A binder to this site on a DUF3006 domain-containing protein from Halobacteria faces a chemically mixed surface. Strands carrying leucine and valine lie beside threonines and acidic side chains, so the binder has to cover hydrophobic patches without stranding the polar groups around them. All structures and outcomes described here are predictions from a structural model, plausible but not checked by experiment.

Target sequence: MTTHVYTGVVDRIVDDTTAVILLERNGTTIEQLDVPKETLPTDGQHEGAVFEITVRFAIESMEYLPETEVDRKQAAQDRLDGLSKRLGESDDDAESTESQ

Starting nanobody: QVQLQESGGGLVAAGGSLRLSCAASGNISLIILSGWYRQAPGKERELVASIVLDDRTKYADSVKGRFTISRDNAKNTVYLAMASLKPEDTAVYYCAAYDPFKGRGGGSGEGAYNYWGQGTQVTVSS

Folding the sequences together gives this model.
Amino acid sequence: MTTHVYTGVVDRIVDDTTAVILLERNGTTIEQLDVPKETLPTDGQHEGAVFEITVRFAIESMEYLPETEVDRKQAAQDRLDGLSKRLGESDDDAESTESQ
Amino acid sequence: QVQLQESGGGLVAAGGSLRLSCAASGNISLIILSGWYRQAPGKERELVASIVLDDRTKYADSVKGRFTISRDNAKNTVYLAMASLKPEDTAVYYCAAYDPFKGRGGGSGEGAYNYWGQGTQVTVSS
């Protein structure tokens, strides 16, 4: 069982009953939680309050995504090919060519 | 999945005491709200007590001064100590919990909770 620590910020209080918490890592919002306002520490039941939130993490399932794997490999190769052409590298690698 | 298991129910004479336990197991991320509910025959299920992550509590008026909710985070267990029991306390007692990382909940009343136990019977004889 692994634990993860996040910074949580109260983004807003809805209907004076529900607090919307933004979980942040390195200043980037990664998740949103809705919690009853009264479950927050009493001094932090307002917009802008900041918390350190510690949660347990465990893998519940895994699904292999072969098509996504292929797409990611192709996208990375395309970026590398584009960079080589912008840097003016010669395209003199041996390849089969046919006159058409 | 989170699973809640109640224990400690049974038959007790009026004026007696019982301690209910609710052990949470499975893939828990963070339980921020726990509660005990009860349902007597022919009645609506009602809140008995609740506790939040910083140990603030709420109680139904009918049990204040007689019941105490507490928890042990290391054991993922919530307790309900019941003293000075009355025949009117006879009911099935249900444990409930809210883990906001595990799906819907966060509403009001019973809608705040996304996990419920199967219930344990408490019978108080006159």
């Amino acid at each position: 069982m692994t634990t993860h620590v996040y910074t949580g910020v109260v983004d807003r209080i809805v209907d004076d009953t529900t607090a919307v918490i933004l979980l942040e890592r390195n200043g980037t919002t990664i998740e949103q939680l809705d919690v009853p306002k009264e479950t927050l520490p009493t001094d932090g039941q307002h917009e802008g309050a900041v918390f350190e939130i510690t949660v347990r993490f465990a893998i519940e399932s895994m699904e292999y995504l072969p098509e996504t794997e292929v797409d990611r490999k192709q996208a990375a190769q395309d970026r590398l090919d584009g960079l080589s052409k912008r840097l003016g590298e010669s395209d003199d690698d041996a390849e089969s060519t046919e006159s058409q | 999945q989170v699973q809640l298991q109640e224990s400690g129910g049974g038959l007790v004479a009026a004026g007696g005491s019982l301690r209910l336990s609710c052990a949470a197991s499975g893939n828990i991320s963070l339980i921020i709200l726990s509660g005990w509910y009860r349902q007597a025959p022919g009645k609506e299920r009602e809140l008995v007590a609740s506790i939040v992550l910083d140990d603030r509590t709420k109680y139904a008026d009918s049990v204040k001064g007689r019941f105490t909710i507490s928890r042990d985070n290391a054991k993922n267990t919530v307790y309900l100590a019941m003293a000075s029991l009355k025949p009117e306390d006879t009911a099935v007692y249900y444990c409930a919990a809210y883990d906001p990382f595990k799906g819907r909940g966060g509403g009001s009343g019973e809608g705040a909770y996304n996990y419920w136990g199967q219930g344990t019977q408490v019978t108080v004889s006159s």

Residues are numbered sequentially along each chain, not by an antibody scheme. At the start, CDR1 lies along the target's Val55 to Glu60 and also reaches Val35 and Thr39, CDR2 meets Glu38 to Leu40, and CDR3 touches Leu23, Leu33 to Pro36, Val55 and Glu60. Each step mutates the running best and is compared with it.

## Step 1: N27T, Y98F, S108R

The binder's Asn27 in CDR1 hydrogen-bonds to the target's Glu60 and Ala58 backbone. In CDR3, Tyr98 bonds to the Asp34 backbone and rests on Pro36, while Ser108 has no stable partner.

The variant is predicted to bind better and becomes the running best. Thr27 keeps the bond to Glu60, Phe98 trades its hydrogen bond for packing against Val35 as well as Pro36, and Arg108 reaches Thr17. The added packing may help, but no single mutation can be credited.

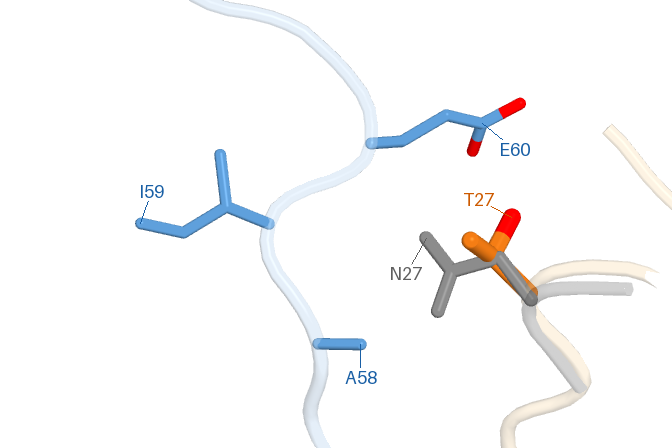
N27T beside target Ala58, Ile59 and Glu60, with the old side chain gray, the new one orange and target residues blue. Throughout, dashed lines are the polar contacts of just the one model drawn; the text counts only contacts that most of the models share.

## Step 2: L30N

The binder's Leu30 in CDR1 rests against the target's Val55. With asparagine there, predicted affinity is higher, and the mutation is carried forward.

Asn30 lies against the target's Arg56 and hydrogen-bonds to its backbone. The binder's Ser29 loses its backbone pairing with that residue, while Ile28 gains contact with target Met1, Arg56 and Ala58. A short amide probably suits this exposed strand backbone better than a hydrocarbon does.

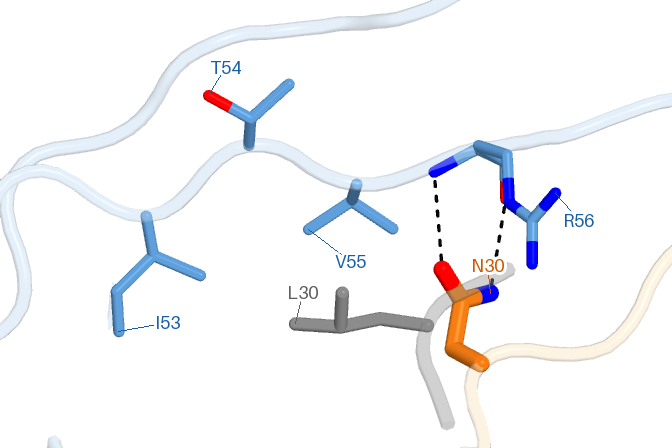
L30N beside target Ile53 to Arg56.

## Step 3: F98W

The binder's Phe98 covers the target's Val35 and Pro36. Tryptophan makes the design far less likely to bind, by the model, and is dropped. No reliable binding pose emerges; the larger double ring may not fit this space.

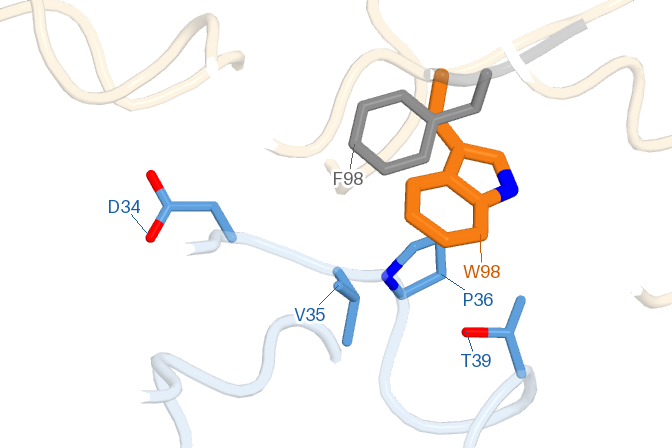
F98W near target Asp34, Val35, Pro36 and Thr39.

## Step 4: R56Q, F101W, A112E

The binder's Arg56 in CDR2 hydrogen-bonds to the backbone of target Glu38 and Leu40. In CDR3, Phe101 sits on the target's Leu23, Leu33 and Val55, and Ala112 grazes Pro36.

Predicted affinity falls sharply, and the running best stands. The model cannot place this variant with confidence. Lost reach from CDR2, crowding of the hydrophobic patch or a new negative charge could each contribute.

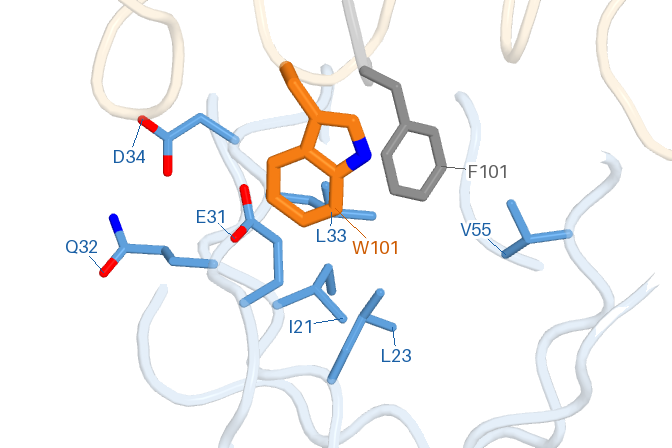
F101W near target Leu23, Leu33 and Val55, with the variant laid onto the earlier design's pose.

## Step 5: N30A, R56N, F101M

These mutations replace the binder's Asn30 and Arg56, which both bond to target backbone, and Phe101, the ring on the leucine and valine patch.

The variant is predicted to bind much worse and is discarded. It has no dependable pose, and with so much of the interface altered, the cause cannot be isolated.

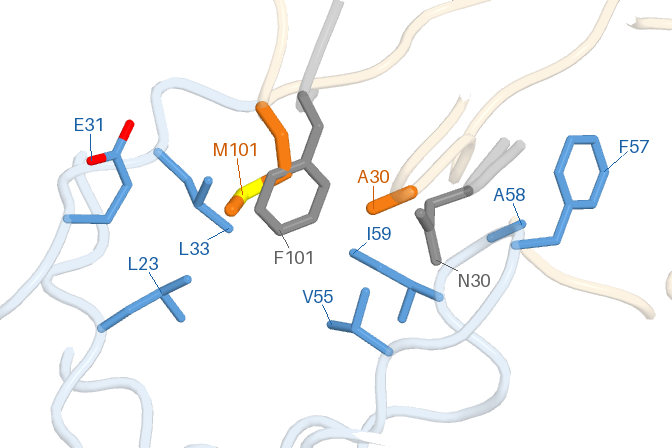
F101M and N30A near target Leu23, Leu33, Val55 and Phe57.

## Step 6: G26R, G106Y, G111R

The binder's Gly26 in CDR1 and Gly111 in CDR3 make no lasting contact, and Gly106 only brushes the target's Thr18. By the model, the variant is more likely to bind, so it becomes the running best.

Neither arginine settles on the target, and Tyr106 still only brushes Thr18. Elsewhere, the binder's Arg104 now packs against Asp34 and Ala112 against Pro36, while Ile28 loses its contacts. The new side chains' own contacts do not explain the gain. Replacing glycines may restrain the loops, or positive charge may suit this acidic target.

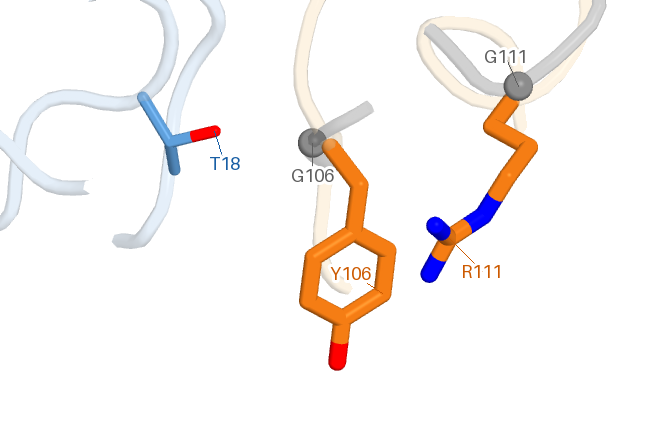
G106Y and G111R, shown with target Thr18.

## Step 7: N30Q, K58D, A112G

The binder's Asn30 bonds to the backbone of target Arg56, Lys58 in CDR2 lies just within reach of Glu38, and Ala112 rests on Pro36.

Predicted affinity is far lower, and nothing is kept. No pose is trustworthy. A longer amide, an acid near Glu38 and a lost methyl group are all possible causes.

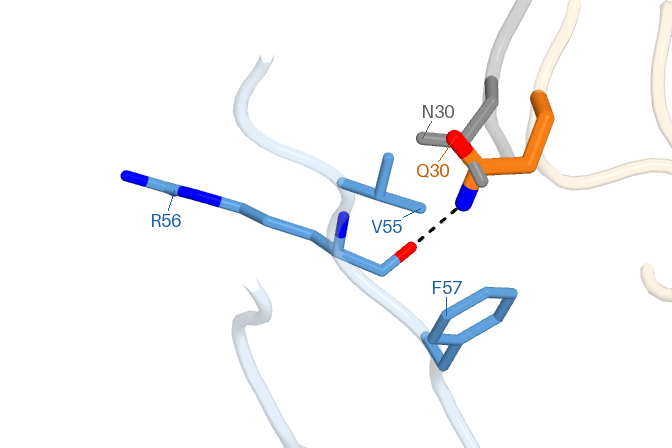
N30Q beside target Val55, Arg56 and Phe57.

## Step 8: R56I

The binder's Arg56, which bonds to the backbone of target Glu38 and Leu40, is mutated alone. The design is predicted to bind far worse, so arginine stays.

Ile56 finds no stable partner, and a new contact between binder Ser29 and target Met1 does not compensate. Isoleucine lacks both arginine's reach and its hydrogen-bond donors, which probably explains the loss.

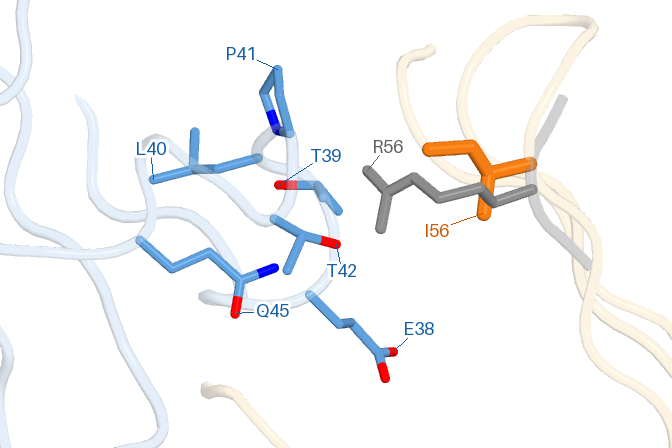
R56I near target Glu38, Thr39 and Leu40.

## Step 9: I32E, L33P, F101S

In CDR1, the binder's Ile32 touches target Val35 and Thr39, and its Leu33 touches Thr39. Phe101 covers the target's Leu23, Leu33 and Val55.

The model rates binding as much less likely, and the variant is rejected. It yields no credible pose. Together the mutations strip away much of the hydrophobic face, and proline may also distort the backbone.

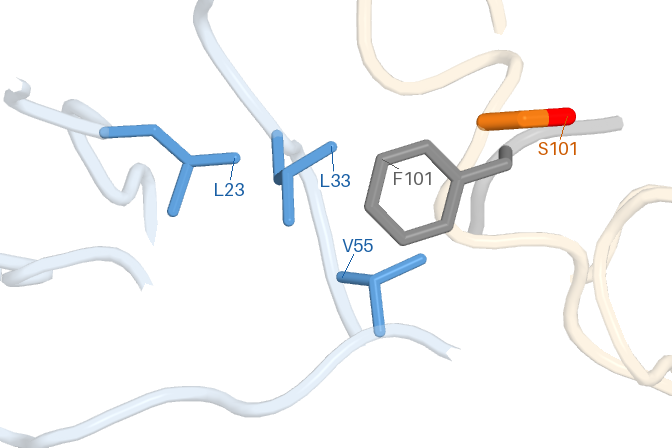
F101S near target Leu23, Leu33 and Val55.

## Step 10: N30G, G105F, G107D

The binder's Asn30 bonds to the backbone of target Arg56. In CDR3, Gly105 pairs backbone to backbone with Asp34, and the Gly107 backbone bonds to Thr18.

Predicted affinity drops steeply, leaving the running best unchanged. The binder's placement is uncertain. Losing the amide may matter, as may adding side chains where CDR3 runs close to the target.

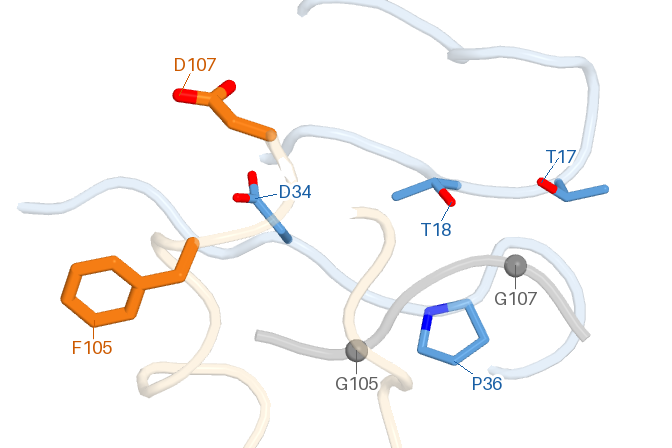
G105F and G107D near target Thr17, Thr18, Asp34 and Pro36, with the variant laid onto the earlier design's pose.

## Step 11: S29Q

The binder's Ser29 makes only glancing contact with target Arg56. Glutamine leaves predicted affinity about the same and is not adopted.

Gln29 lies against Phe57 and bonds to the Ala58 backbone. These contacts may only just repay the cost of ordering a flexible side chain.

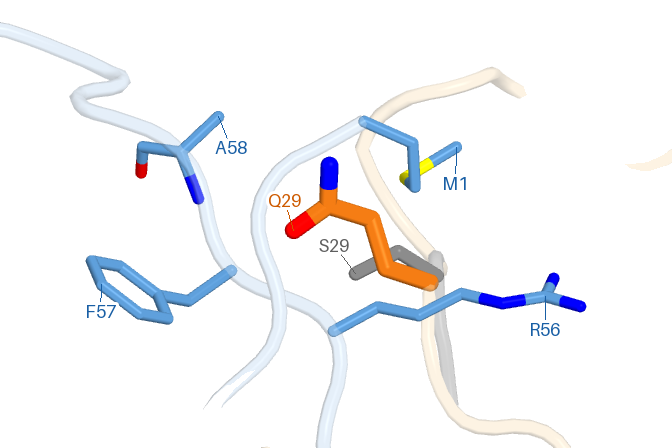
S29Q near target Met1, Arg56, Phe57 and Ala58.

## Step 12: I32H, G105N, R108N

The binder's Ile32 rests on target Val35 and Thr39, Gly105 pairs with the Asp34 backbone, and Arg108 lies against Thr17.

This combination is predicted to bind much worse and is set aside. No pose is well supported. A polar ring against Val35 is a plausible problem, but its effect cannot be separated from the others.

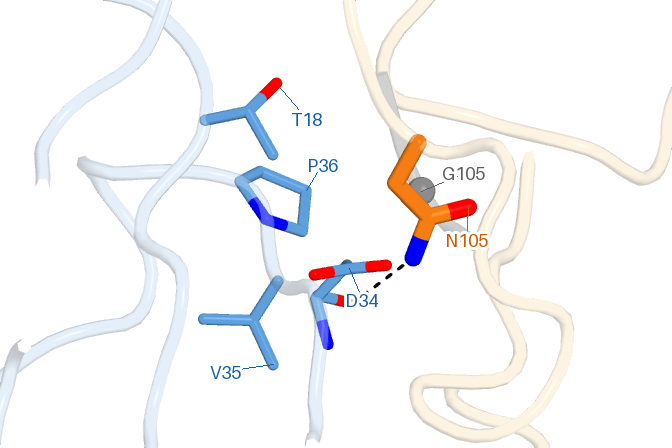
G105N near target Thr18, Asp34, Val35 and Pro36.

## Step 13: S29A, R104F, R108Y

The binder's Ser29 grazes target Arg56, Arg104 forms a salt bridge with Asp34, and Arg108 leans on Thr17. The variant is far less likely to bind, by the model, and is not kept.

Ala29 still grazes the target, and Tyr108 stays on Thr17 while adding a hydrogen bond to Glu38. Phe104 has no stable contact, however, and both the Gly105 backbone pairing and the Ala112 packing disappear. Losing the salt bridge may loosen this stretch of CDR3, though that mutation is not tested alone.

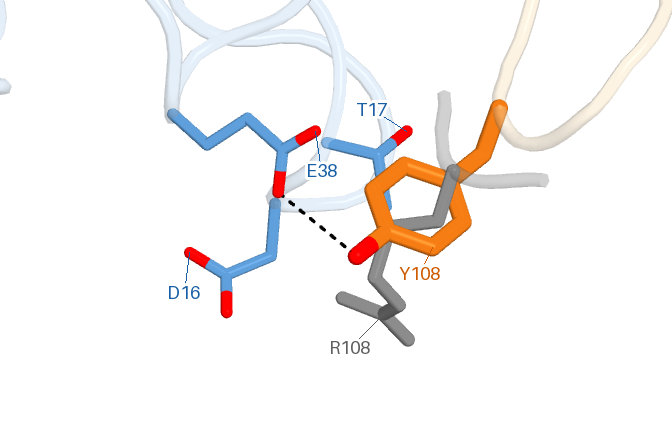
R108Y near target Asp16, Thr17 and Glu38.

## Step 14: N30E

The binder's Asn30 both lies against target Arg56 and bonds to its backbone. With glutamate, predicted affinity is lower, so asparagine remains.

Glu30 still makes a backbone hydrogen bond but packs against Val55, as the original leucine did, and forms no salt bridge with the arginine. A longer, charged side chain beside valine probably fits less well than a short, neutral amide.

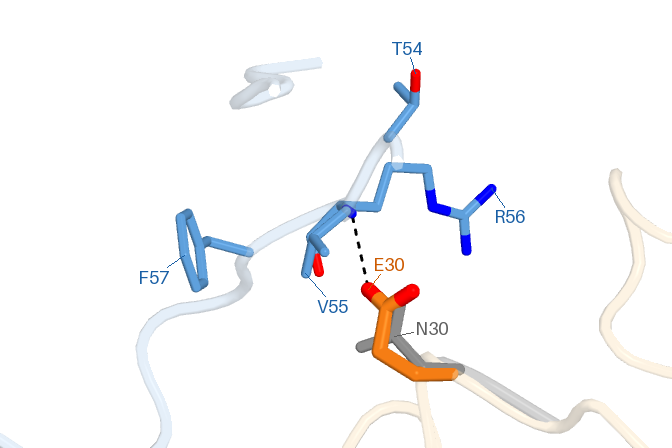
N30E beside target Thr54 to Phe57.

## Step 15: R26G, N30A, F98Y

The binder's Arg26, with no regular partner, and Phe98, on target Val35 and Pro36, revert to their starting residues. Asn30, bonded to the target's Arg56 backbone, becomes alanine.

The design is predicted to bind far worse and is dropped. No convincing pose is found. Each mutation undoes part of an earlier gain, and their shares are unknown.

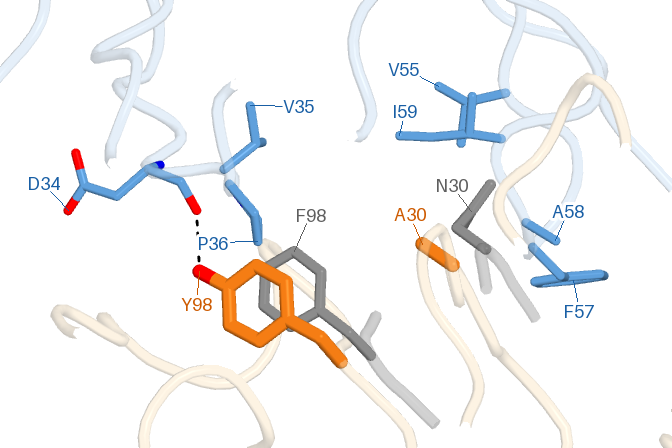
F98Y and N30A near target Asp34 to Pro36, Val55 and Phe57.

## Step 16: T27R, V52T, G107Y

The binder's Thr27 touches target Glu60, Val52 in CDR2 rests on Thr39, and the Gly107 backbone bonds to Thr18. Predicted affinity is much lower, so the running best holds.

Arg27 ends up near the like charge of target Arg56, Thr52 only skims Glu38 and Thr39, and Tyr107 has no lasting contact. The binder's Ser29 gains packing, but Asn30 and Ala112 lose theirs. Repulsion and a looser fit probably both contribute.

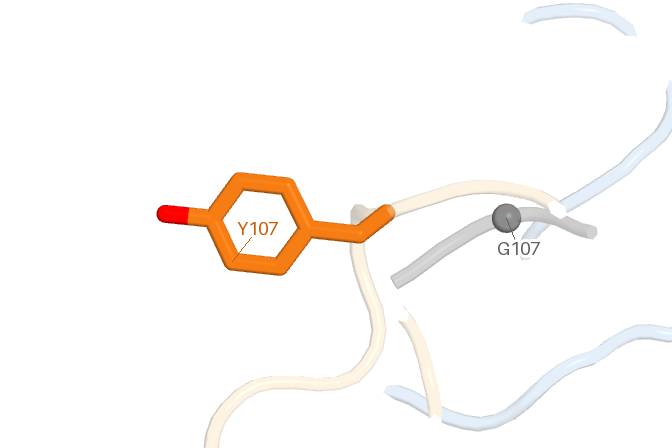
G107Y, with the old binder laid onto the new pose and no target residue close enough to draw.

## Step 17: G105H

The binder's Gly105 pairs with the backbone of target Asp34. By the model, histidine makes binding about equally likely, and glycine is retained.

His105 preserves the pairing, touches Thr17, Thr18, Val35 and Pro36, and bonds to Thr18. The binder's Pro100 and Arg108 also gain contacts, but its Leu33 leaves Thr39, Phe98 leaves Val35 and Gly107 loses its bond to Thr18. Gains and losses appear to cancel.

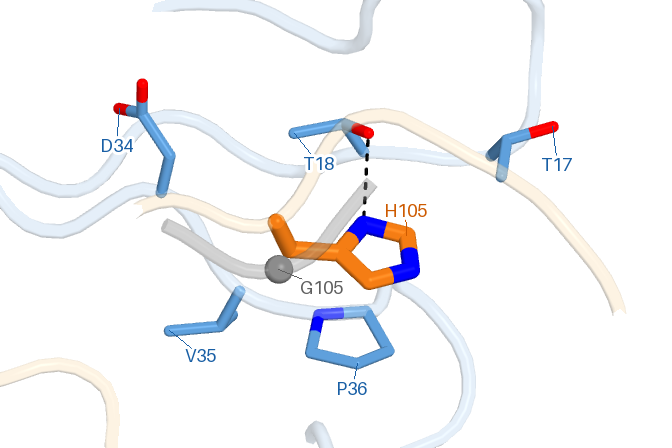
G105H among target Thr17, Thr18, Asp34, Val35 and Pro36.

## Step 18: R108E

The binder's Arg108 lies against target Thr17. Reversing its charge leaves predicted affinity essentially unchanged, and the mutation is not taken up. Glu108 also rests on Thr17, which suggests that this contact depends little on charge.

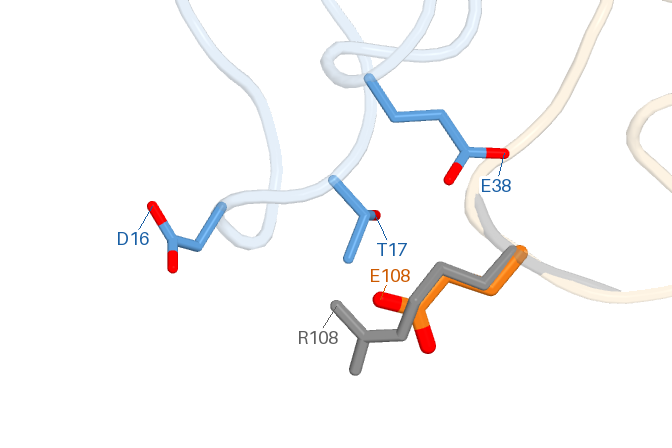
R108E near target Asp16, Thr17 and Glu38.

## The resulting design

The best design is the one from step 6, carrying G26R, N27T, L30N, Y98F, G106Y, S108R and G111R. It is predicted to bind far better than the starting nanobody, with moderate confidence in the modelled interface.

Final sequence: QVQLQESGGGLVAAGGSLRLSCAASRTISNIILSGWYRQAPGKERELVASIVLDDRTKYADSVKGRFTISRDNAKNTVYLAMASLKPEDTAVYYCAAFDPFKGRGYGRGERAYNYWGQGTQVTVSS

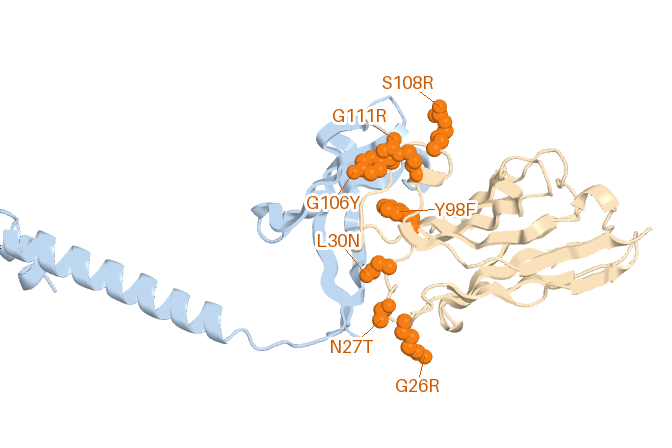
The final complex, with the target pale blue, the binder pale orange and side chains that differ from the start as orange spheres.

## What this target wants

The predictions favor a hydrophobic center ringed by hydrogen bonds to target backbone. Single mutations give the clearest evidence: binder position 30 prefers a short, neutral amide against the target's Arg56, position 56 favors arginine reaching the backbone of Glu38 and Leu40, and position 98 suits phenylalanine on Val35 and Pro36.

Combined mutations suggest, less firmly, keeping the binder's Phe101 on the leucine and valine patch, its Ile32, Leu33 and Val52 around target Thr39, and Arg104 paired with Asp34. The binder's Lys102 forms a salt bridge with Glu60 but is never varied. Positions 29, 105 and 108 each tolerate a substitution without predicted gain.

The predictions argue against tryptophan at binder position 98, isoleucine at 56 and glutamate at 30. More tentatively, they disfavor polar replacements in the hydrophobic center, bulk at 107 and arginine at 27, where it approaches the target's Arg56.